Designing a minibinder against a bacterial MaoC-like protein

The target is a bacterial MaoC-like domain-containing protein.

Target sequence: MEKPYSTEIENIEDLDKYLGKEIGISKWFNMSQDKVNEFAELTEDKQWIHIDQEKAAKYSPYKKTIAHGFHVLSYASQVVFQTLKINNIALAVNYGLEKVRFPNATPAESKFRGRVSLIKIEKVTGGAKYTFKIIFEVDGEIKPVCVAETISLIYSLPS

Starting binder: HPPLNEDQQHAKDWVDLYLANMADDGTDPAVVQAIEDAVLDGIYAGKSGSDIMDAVEQIMDDNGLDVDAPYQFSKRDLEWLREILD

This is the structural model for those sequences.
């Protein structure tokens, strides 16, 4: 079992040498039923597969409720935050997503984490757009539960 | 054909989800259709869940689709489908 780790860089341009490489693995997060229920209330997506434990025990292949896919994806910023430390930046913004897929569900009461690679850099005035590939995995499972290409727009400090 | 019962409908809903993922990932539409047909025709013919899912696995094997590969049926899915359709 691989341990969490991060990459720390002083200046944004130092990130270029990590292009095409894995840069970190986040800590484990718990996907408790309570968290799933809170997300269901917040987003008004109360489909039975997420909140009805009795029905899911029979009609879910996981024999449990499952988290919303977008709930798992919502950890992307925290995952990047845990895996990449950049000193000397002025601002970091979630710019967008390229591609997101959910190959497998995240069962309630499982542990999951993100594995981050840097796959693209696009320079802009005052900074760059960084595309990270994040593979979300569940402890004890082979298939990823989310594969996301996230775009961070990062502005450096003037100098 | 008569309406699917609750067990059959939930099984079909999960099959449809995986078939949509397979199609989006580039699986040959004829293979996707063959799996869908094997499930529906098997249900309407009164076949057991084991017989239905044996046919599905054979279609997957014949077309090089690996169980547990990303965007494919997992072993867990196939076992659950056998149970719920039986």
């Amino acid at each position: 079992m691989e341990k969490p780790y991060s990459t720390e860089i002083e200046n944004i341009e130092d990130l270029d040498k990590y292009l095409g490489k894995e840069i970190g693995i986040s800590k484990w997060f718990n996907m408790s039923q309570d968290k799933v229920n809170e997300f269901a209330e917040l987003t008004e997506d109360k489909q039975w597969i997420h909140i009805d434990q009795e029905k899911a025990a029979k009609y879910s292949p996981y024999k449990k409720t499952i988290a919303h896919g977008f709930h798992v994806l919502s950890y992307a910023s925290q995952v990047v935050f845990q895996t990449l430390k950049i000193n000397n930046i002025a601002l970091a913004v979630n710019y967008g997503l390229e591609k997101v897929r959910f190959p497998n569900a995240t069962p309630a009461e499982s542990k999951f984490r993100g594995r981050v690679s840097l796959i693209k850099i696009e320079k802009v005035t005052g900074g760059a757009k960084y595309t990270f590939k994040i593979i979300f995995e569940v402890d004890g499972e082979i298939k990823p539960v989310c594969v996301a290409e996230t775009i961070s727009l990062i502005y450096s400090l003037p100098s | 054909h008569p309406p699917l019962n609750e067990d059959q409908q939930h099984a079909k809903d999960w099959v449809d989800l995986y078939l949509a993922n397979m199609a989006d990932d580039g699986t040959d539409p004829a293979v996707v259709q063959a799996i869908e047909d094997a499930v529906l025709d098997g249900i309407y013919a009164g076949k057991s869940g084991s017989d239905i899912m044996d046919a599905v696995e054979q279609i997957m094997d014949d077309n090089g689709l690996d169980v547990d590969a990303p965007y494919q049926f997992s072993k867990r899915d196939l076992e659950w489908l056998r149970e719920i359709l039986d």

All structures here are computed, and the effect of each substitution is inferred from those predictions rather than measured.

The first design changes binder tryptophan 14 to glutamine and isoleucine 84 to leucine. Predicted affinity is far lower, and the binder has no reliable placement. Trp14 lay against target Ile49 and Pro61 and hydrogen-bonded to the Tyr59 backbone, while Ile84 touched target Lys58 and Tyr59. Losing the large ring seems the likelier cause, though the two effects cannot be separated.

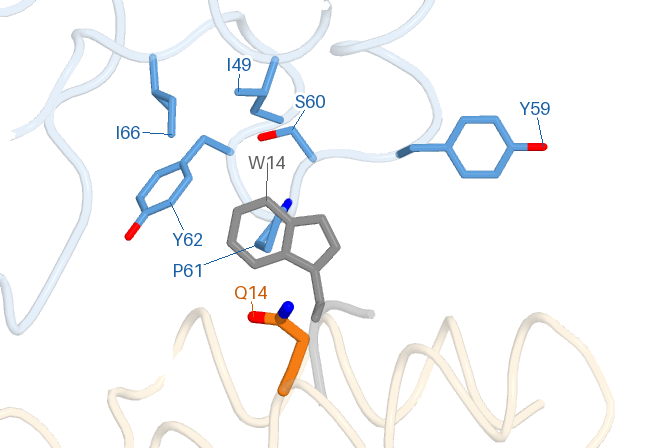
Tryptophan 14 to glutamine near target Ile49, Tyr59 and Pro61, with the old side chain gray, the new one orange and target residues blue. In every panel, a dashed line is a polar contact in that particular model; some don't hold up in repeat predictions, and the text doesn't count them.

Changing histidine 10 to tyrosine and tyrosine 18 to arginine is predicted to boost binding. Tyr10 keeps histidine's contacts with target Trp48 and Tyr59, and the longer side chain also hydrogen-bonds to Lys55. Where Tyr18 only grazed target Tyr62, Arg18 hydrogen-bonds to Asn104 and the Pro103 backbone, despite the like charge of nearby Lys143. The binder's loop also gains backbone hydrogen bonds to target Lys143 and Asn104. Either substitution could be responsible, and both enter the template for later designs.

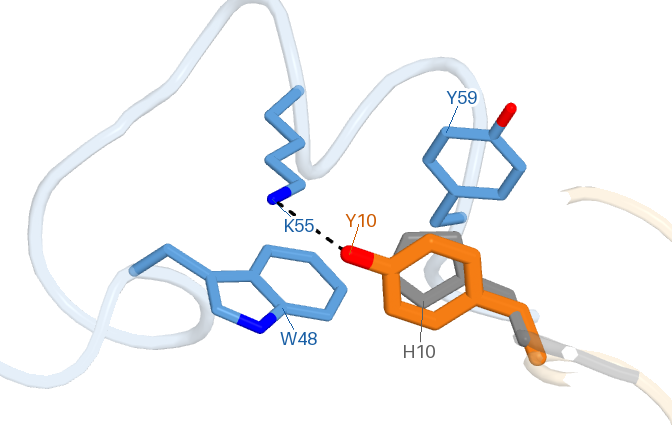
Histidine 10 to tyrosine, with target Trp48, Lys55 and Tyr59.

Arginine 76 to glutamine with glutamate 83 to phenylalanine is predicted to be very harmful, leaving no dependable complex. Arg76 rested against target Pro61 and Tyr62 and formed a salt bridge with Glu141, while Glu83 paired with target Lys63. Neutral replacements cannot preserve either charge pair, which may explain the drop.

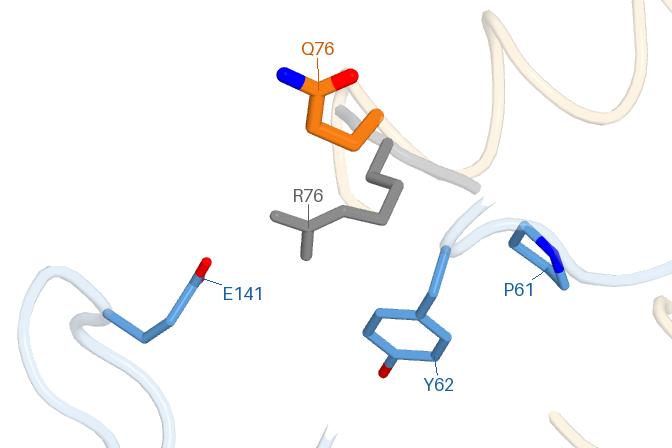
Arginine 76 to glutamine, overlaid on the template's pose, with target Pro61, Tyr62 and Glu141.

With aspartate 68 to tyrosine alone, predicted affinity is much lower and the binding position becomes uncertain. Asp68, in the binder's loop, only brushed target Ile142 and Lys143, so its contacts do not explain the loss. A bulky ring might disturb the loop's shape.

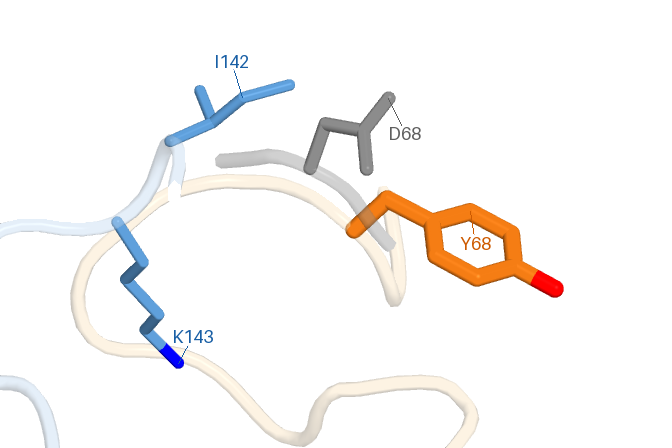
Aspartate 68 to tyrosine, with target Ile142 and Lys143.

Next, tyrosine 10 to glutamate and glutamate 83 to glutamine are predicted to diminish binding sharply, and no clear arrangement emerges. Glutamate probably substitutes poorly for a ring lying against target Trp48 and Tyr59. Glutamine keeps the size of Glu83 but lacks the charge that paired with target Lys63.

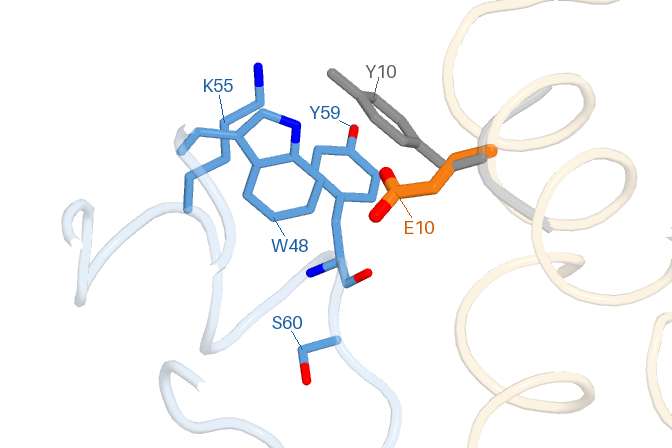
Tyrosine 10 to glutamate, overlaid on the template's pose, with target Trp48, Lys55 and Tyr59.

Aspartate 25 to alanine with alanine 69 to phenylalanine is predicted to be harmful. Asp25 lightly touched target Arg101, and the Ala69 backbone hydrogen-bonded to target Lys143. Neither replacement holds a steady contact, and binder Arg18 and Val67 lose their hydrogen bonds to the target too. Phenylalanine may displace the loop, although the change at 25 could also contribute.

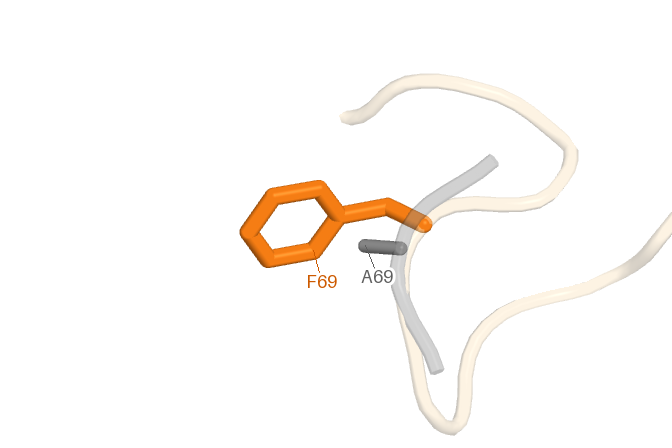
Alanine 69 to phenylalanine, with the template overlaid on the new pose and no target residue close enough to draw.

Another design combines tyrosine 10 to methionine, arginine 18 to lysine, aspartate 68 to glutamate and glutamine 72 to asparagine. Predicted affinity is far lower, with no trustworthy placement. The substitutions look mild, but methionine lacks the ring and hydroxyl that met target Trp48, Tyr59 and Lys55, and lysine offers fewer hydrogen-bond donors toward Pro103 and Asn104. The other two alter the loop beside target Lys143. No single cause can be picked out.

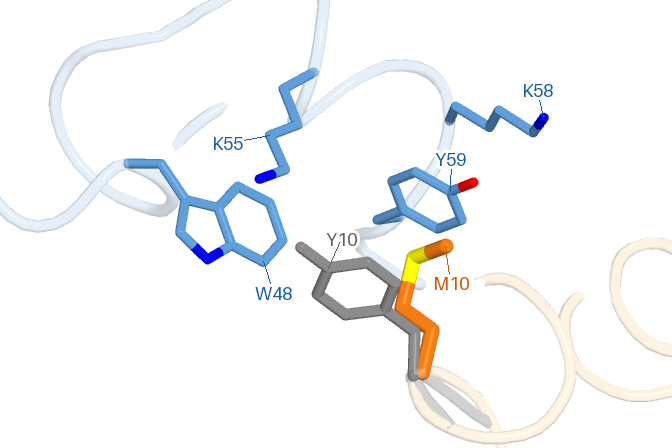
Tyrosine 10 to methionine, overlaid on the template's pose, with target Trp48, Lys55 and Tyr59.

On its own, tryptophan 80 to lysine is predicted to diminish binding greatly, and the complex is no longer well defined. Trp80, on the binder's fourth helix, covered target Tyr59, Ser60 and Pro61 and hydrogen-bonded to the Lys58 backbone. Lysine has no broad, flat face to offer, and it brings positive charge toward target Lys58 and Lys63.

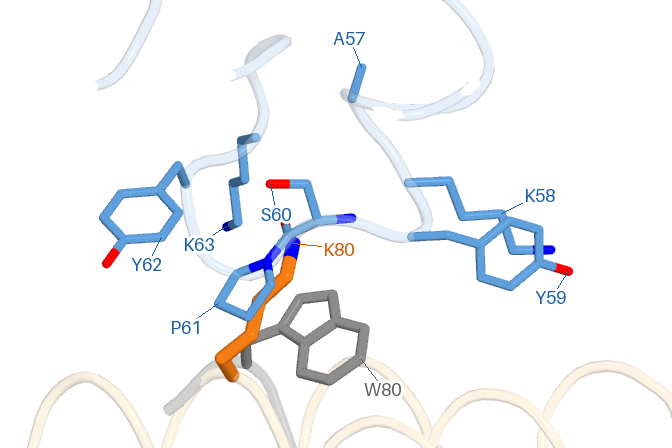
Tryptophan 80 to lysine, overlaid on the template's pose, with target residues Ala57 through Lys63.

Tryptophan 80 to phenylalanine, paired with aspartate 86 to glutamine, is predicted to be very harmful, again without a settled position. Asp86 had no lasting target contact, so suspicion falls on position 80. Phenylalanine is aromatic but smaller, and it cannot donate a hydrogen bond to the backbone of target Lys58. The site seems to need both tryptophan's breadth and its ring NH.

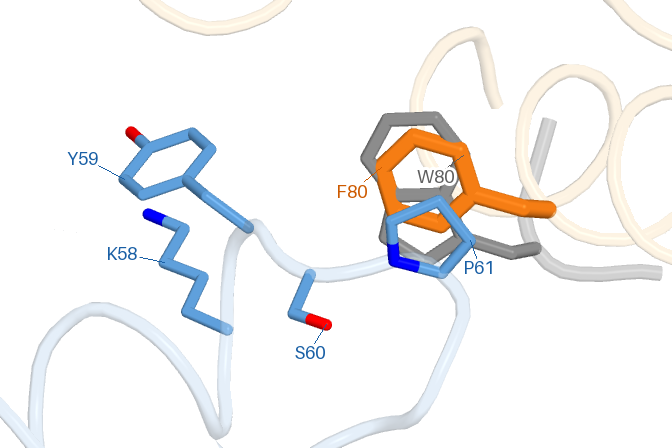
Tryptophan 80 to phenylalanine, with target Lys58, Tyr59, Ser60 and Pro61.

For arginine 76 to phenylalanine, predicted affinity is much lower and the docking is unresolved. A ring could in principle lie against target Pro61 and Tyr62, but it cannot form a salt bridge with Glu141. As with glutamine earlier, this suggests that arginine's charge and reach matter.

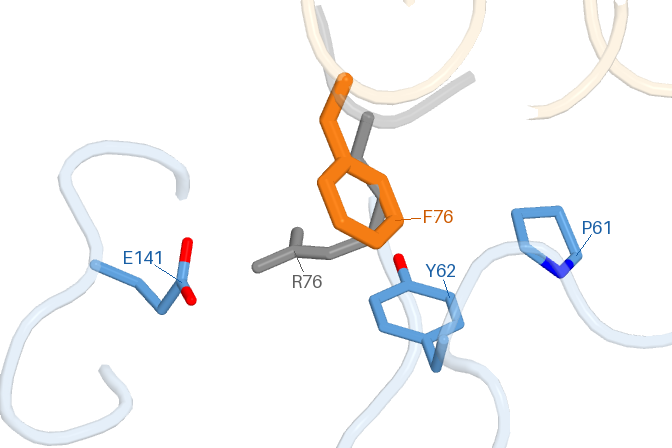
Arginine 76 to phenylalanine, overlaid on the template's pose, with target Pro61, Tyr62 and Glu141.

Serine 74 to arginine is predicted to diminish binding severely, leaving the binder's location in doubt. The small loop serine made only glancing contact with target Lys143. Arginine may crowd that spot or be repelled by the lysine.

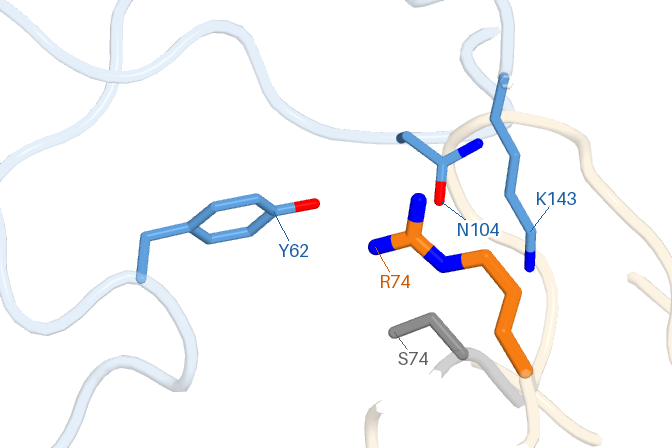
Serine 74 to arginine, overlaid on the template's pose, with target Tyr62, Asn104 and Lys143.

When tyrosine 71 and isoleucine 84 both become aspartate, predicted affinity is far lower and no convincing complex forms. Tyr71 leaned on target Arg101 and Pro103, and Ile84 on Lys58 and Tyr59. Although each site has a positive residue nearby, a short acid probably cannot replace the nonpolar surface lost.

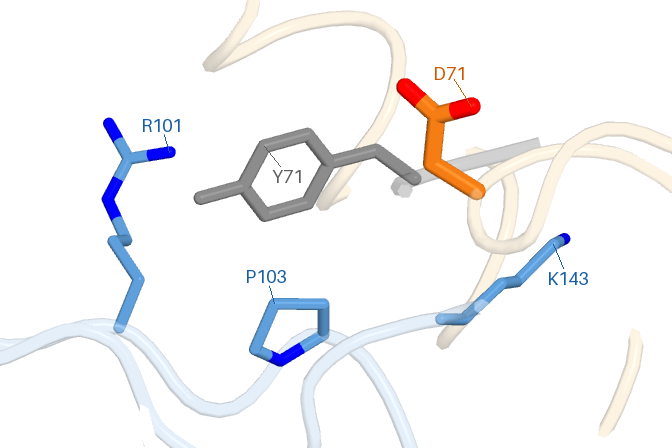
Tyrosine 71 to aspartate, overlaid on the template's pose, with target Arg101, Pro103 and Lys143.

The next design changes aspartate 7 to proline, tyrosine 10 to aspartate, tyrosine 71 to lysine and aspartate 77 to glutamate. The set is predicted to be very harmful, with no reliable binding mode. Asp7 formed a salt bridge with target Lys58 and a hydrogen bond to Tyr59, and proline can make neither and may distort the first helix. Both tyrosine rings also go, and Lys71 would face target Arg101. Asp77 merely skimmed target Pro61. The individual effects remain unknown.

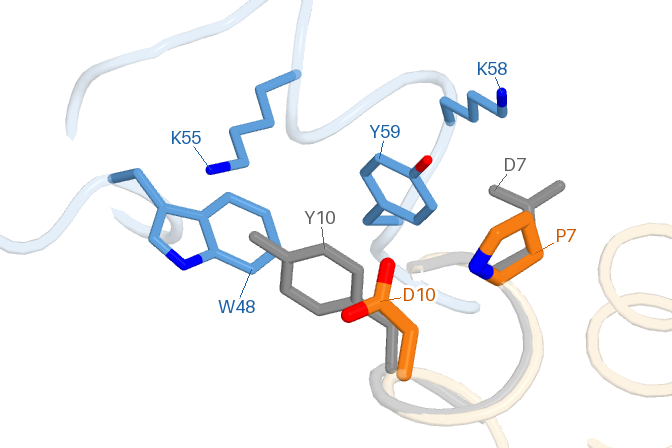
Tyrosine 10 to aspartate and aspartate 7 to proline, overlaid on the template's pose, with target Trp48, Lys55, Lys58 and Tyr59.

Glutamine 72 to glycine is predicted to be helpful. This position hydrogen-bonds to target Lys143 through its backbone, and glycine keeps that bond. Elsewhere, binder Trp14 gains contact with target Tyr62, Asp68 settles against Ile142, and Arg18 trades its hydrogen bond with Asn104 for one with Tyr62. Glycine's flexibility may let the loop seat more comfortably. This design becomes the template.

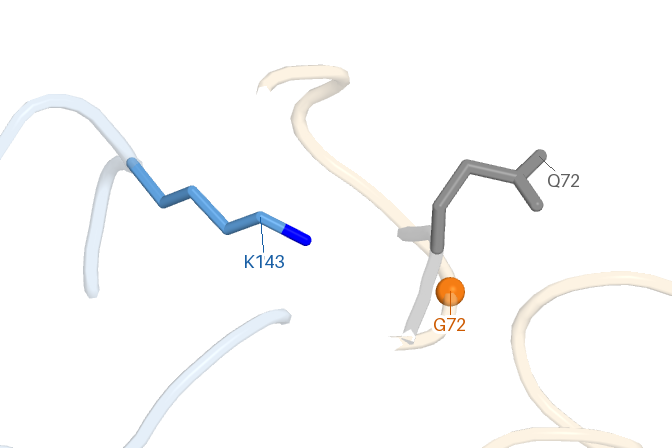
Glutamine 72 to glycine, with target Lys143.

With aspartate 13 to serine, asparagine 21 to glutamine, aspartate 25 to glutamate and aspartate 86 to asparagine, predicted affinity is higher. Asn21 made a backbone hydrogen bond to target Arg101, whereas Gln21 bonds to the Pro103 backbone. Glu25 forms a salt bridge with target Lys99, where Asp25 only grazed Arg101. Positions 13 and 86 still lack steady target contacts, and binder Glu6 loses a hydrogen bond to target Tyr59. The added reach at 21 and 25 is a plausible explanation, though neither is tested alone. All four substitutions join the template.

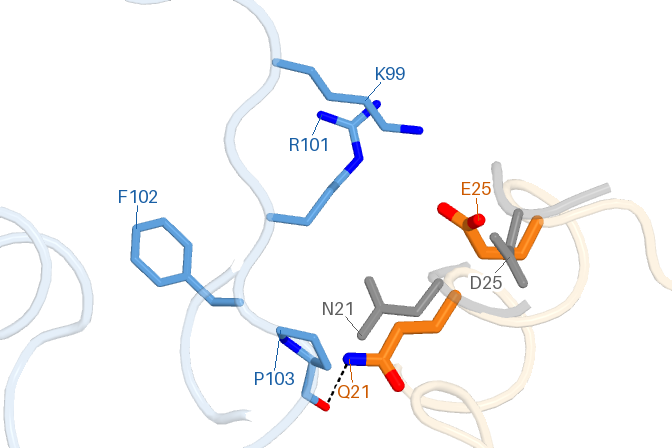
Asparagine 21 to glutamine and aspartate 25 to glutamate, with target Lys99, Arg101 and Pro103.

Glutamate 6 to tyrosine, arginine 18 to tryptophan, arginine 76 to alanine and glutamate 83 to glutamine are together predicted to diminish binding greatly, and the placement becomes unreliable. Glu6 touched target Tyr59, and Arg18 hydrogen-bonded to Tyr62 and the Pro103 backbone, a pattern tryptophan is unlikely to reproduce. The changes at 76 and 83 remove the charges that paired with target Glu141 and Lys63. Any of these could contribute.

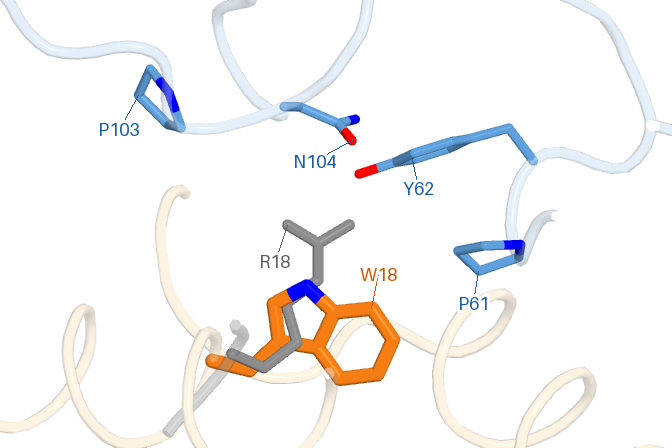
Arginine 18 to tryptophan, with target Pro61, Tyr62, Pro103 and Asn104.

The best design overall carries Tyr10, Ser13, Arg18, Gln21, Glu25, Gly72 and Asn86. Its modelled interface is confident, and its predicted affinity is far higher than that of the starting binder.

Final binder: HPPLNEDQQYAKSWVDLRLAQMADEGTDPAVVQAIEDAVLDGIYAGKSGSDIMDAVEQIMDDNGLDVDAPYGFSKRDLEWLREILN

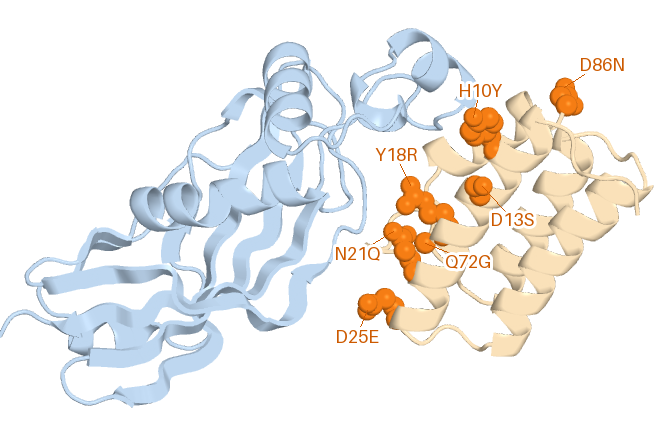
The final complex, with the target pale blue, the binder pale orange and side chains that differ from the start as orange spheres.

The predictions favor a binder that covers the target's Trp48 and its Lys58 to Tyr62 stretch with large side chains: tyrosine at 10, tryptophan at 14 and 80, and isoleucine at 84. Tyr71 does similar work against target Arg101 and Pro103. Around these, they favor matched charges, with binder Arg76 facing target Glu141, and binder Asp7, Asp24, Glu25 and Glu83 facing target Lys58, Arg101, Lys99 and Lys63 respectively. Long hydrogen-bond donors at 18 and 21 suit the backbone of target Pro103. Single substitutions give the firmest support to Trp80 and Arg76, while most other preferences rest on combined changes.

Beside target Ile142 to Pro144, the predictions favor a binder loop that hydrogen-bonds through its backbone and has small side chains, including glycine at 72. They disfavor bulky residues at 68, 74 and possibly 69, replacing the interface's aromatic rings with charged side chains, and neutralizing its salt bridges.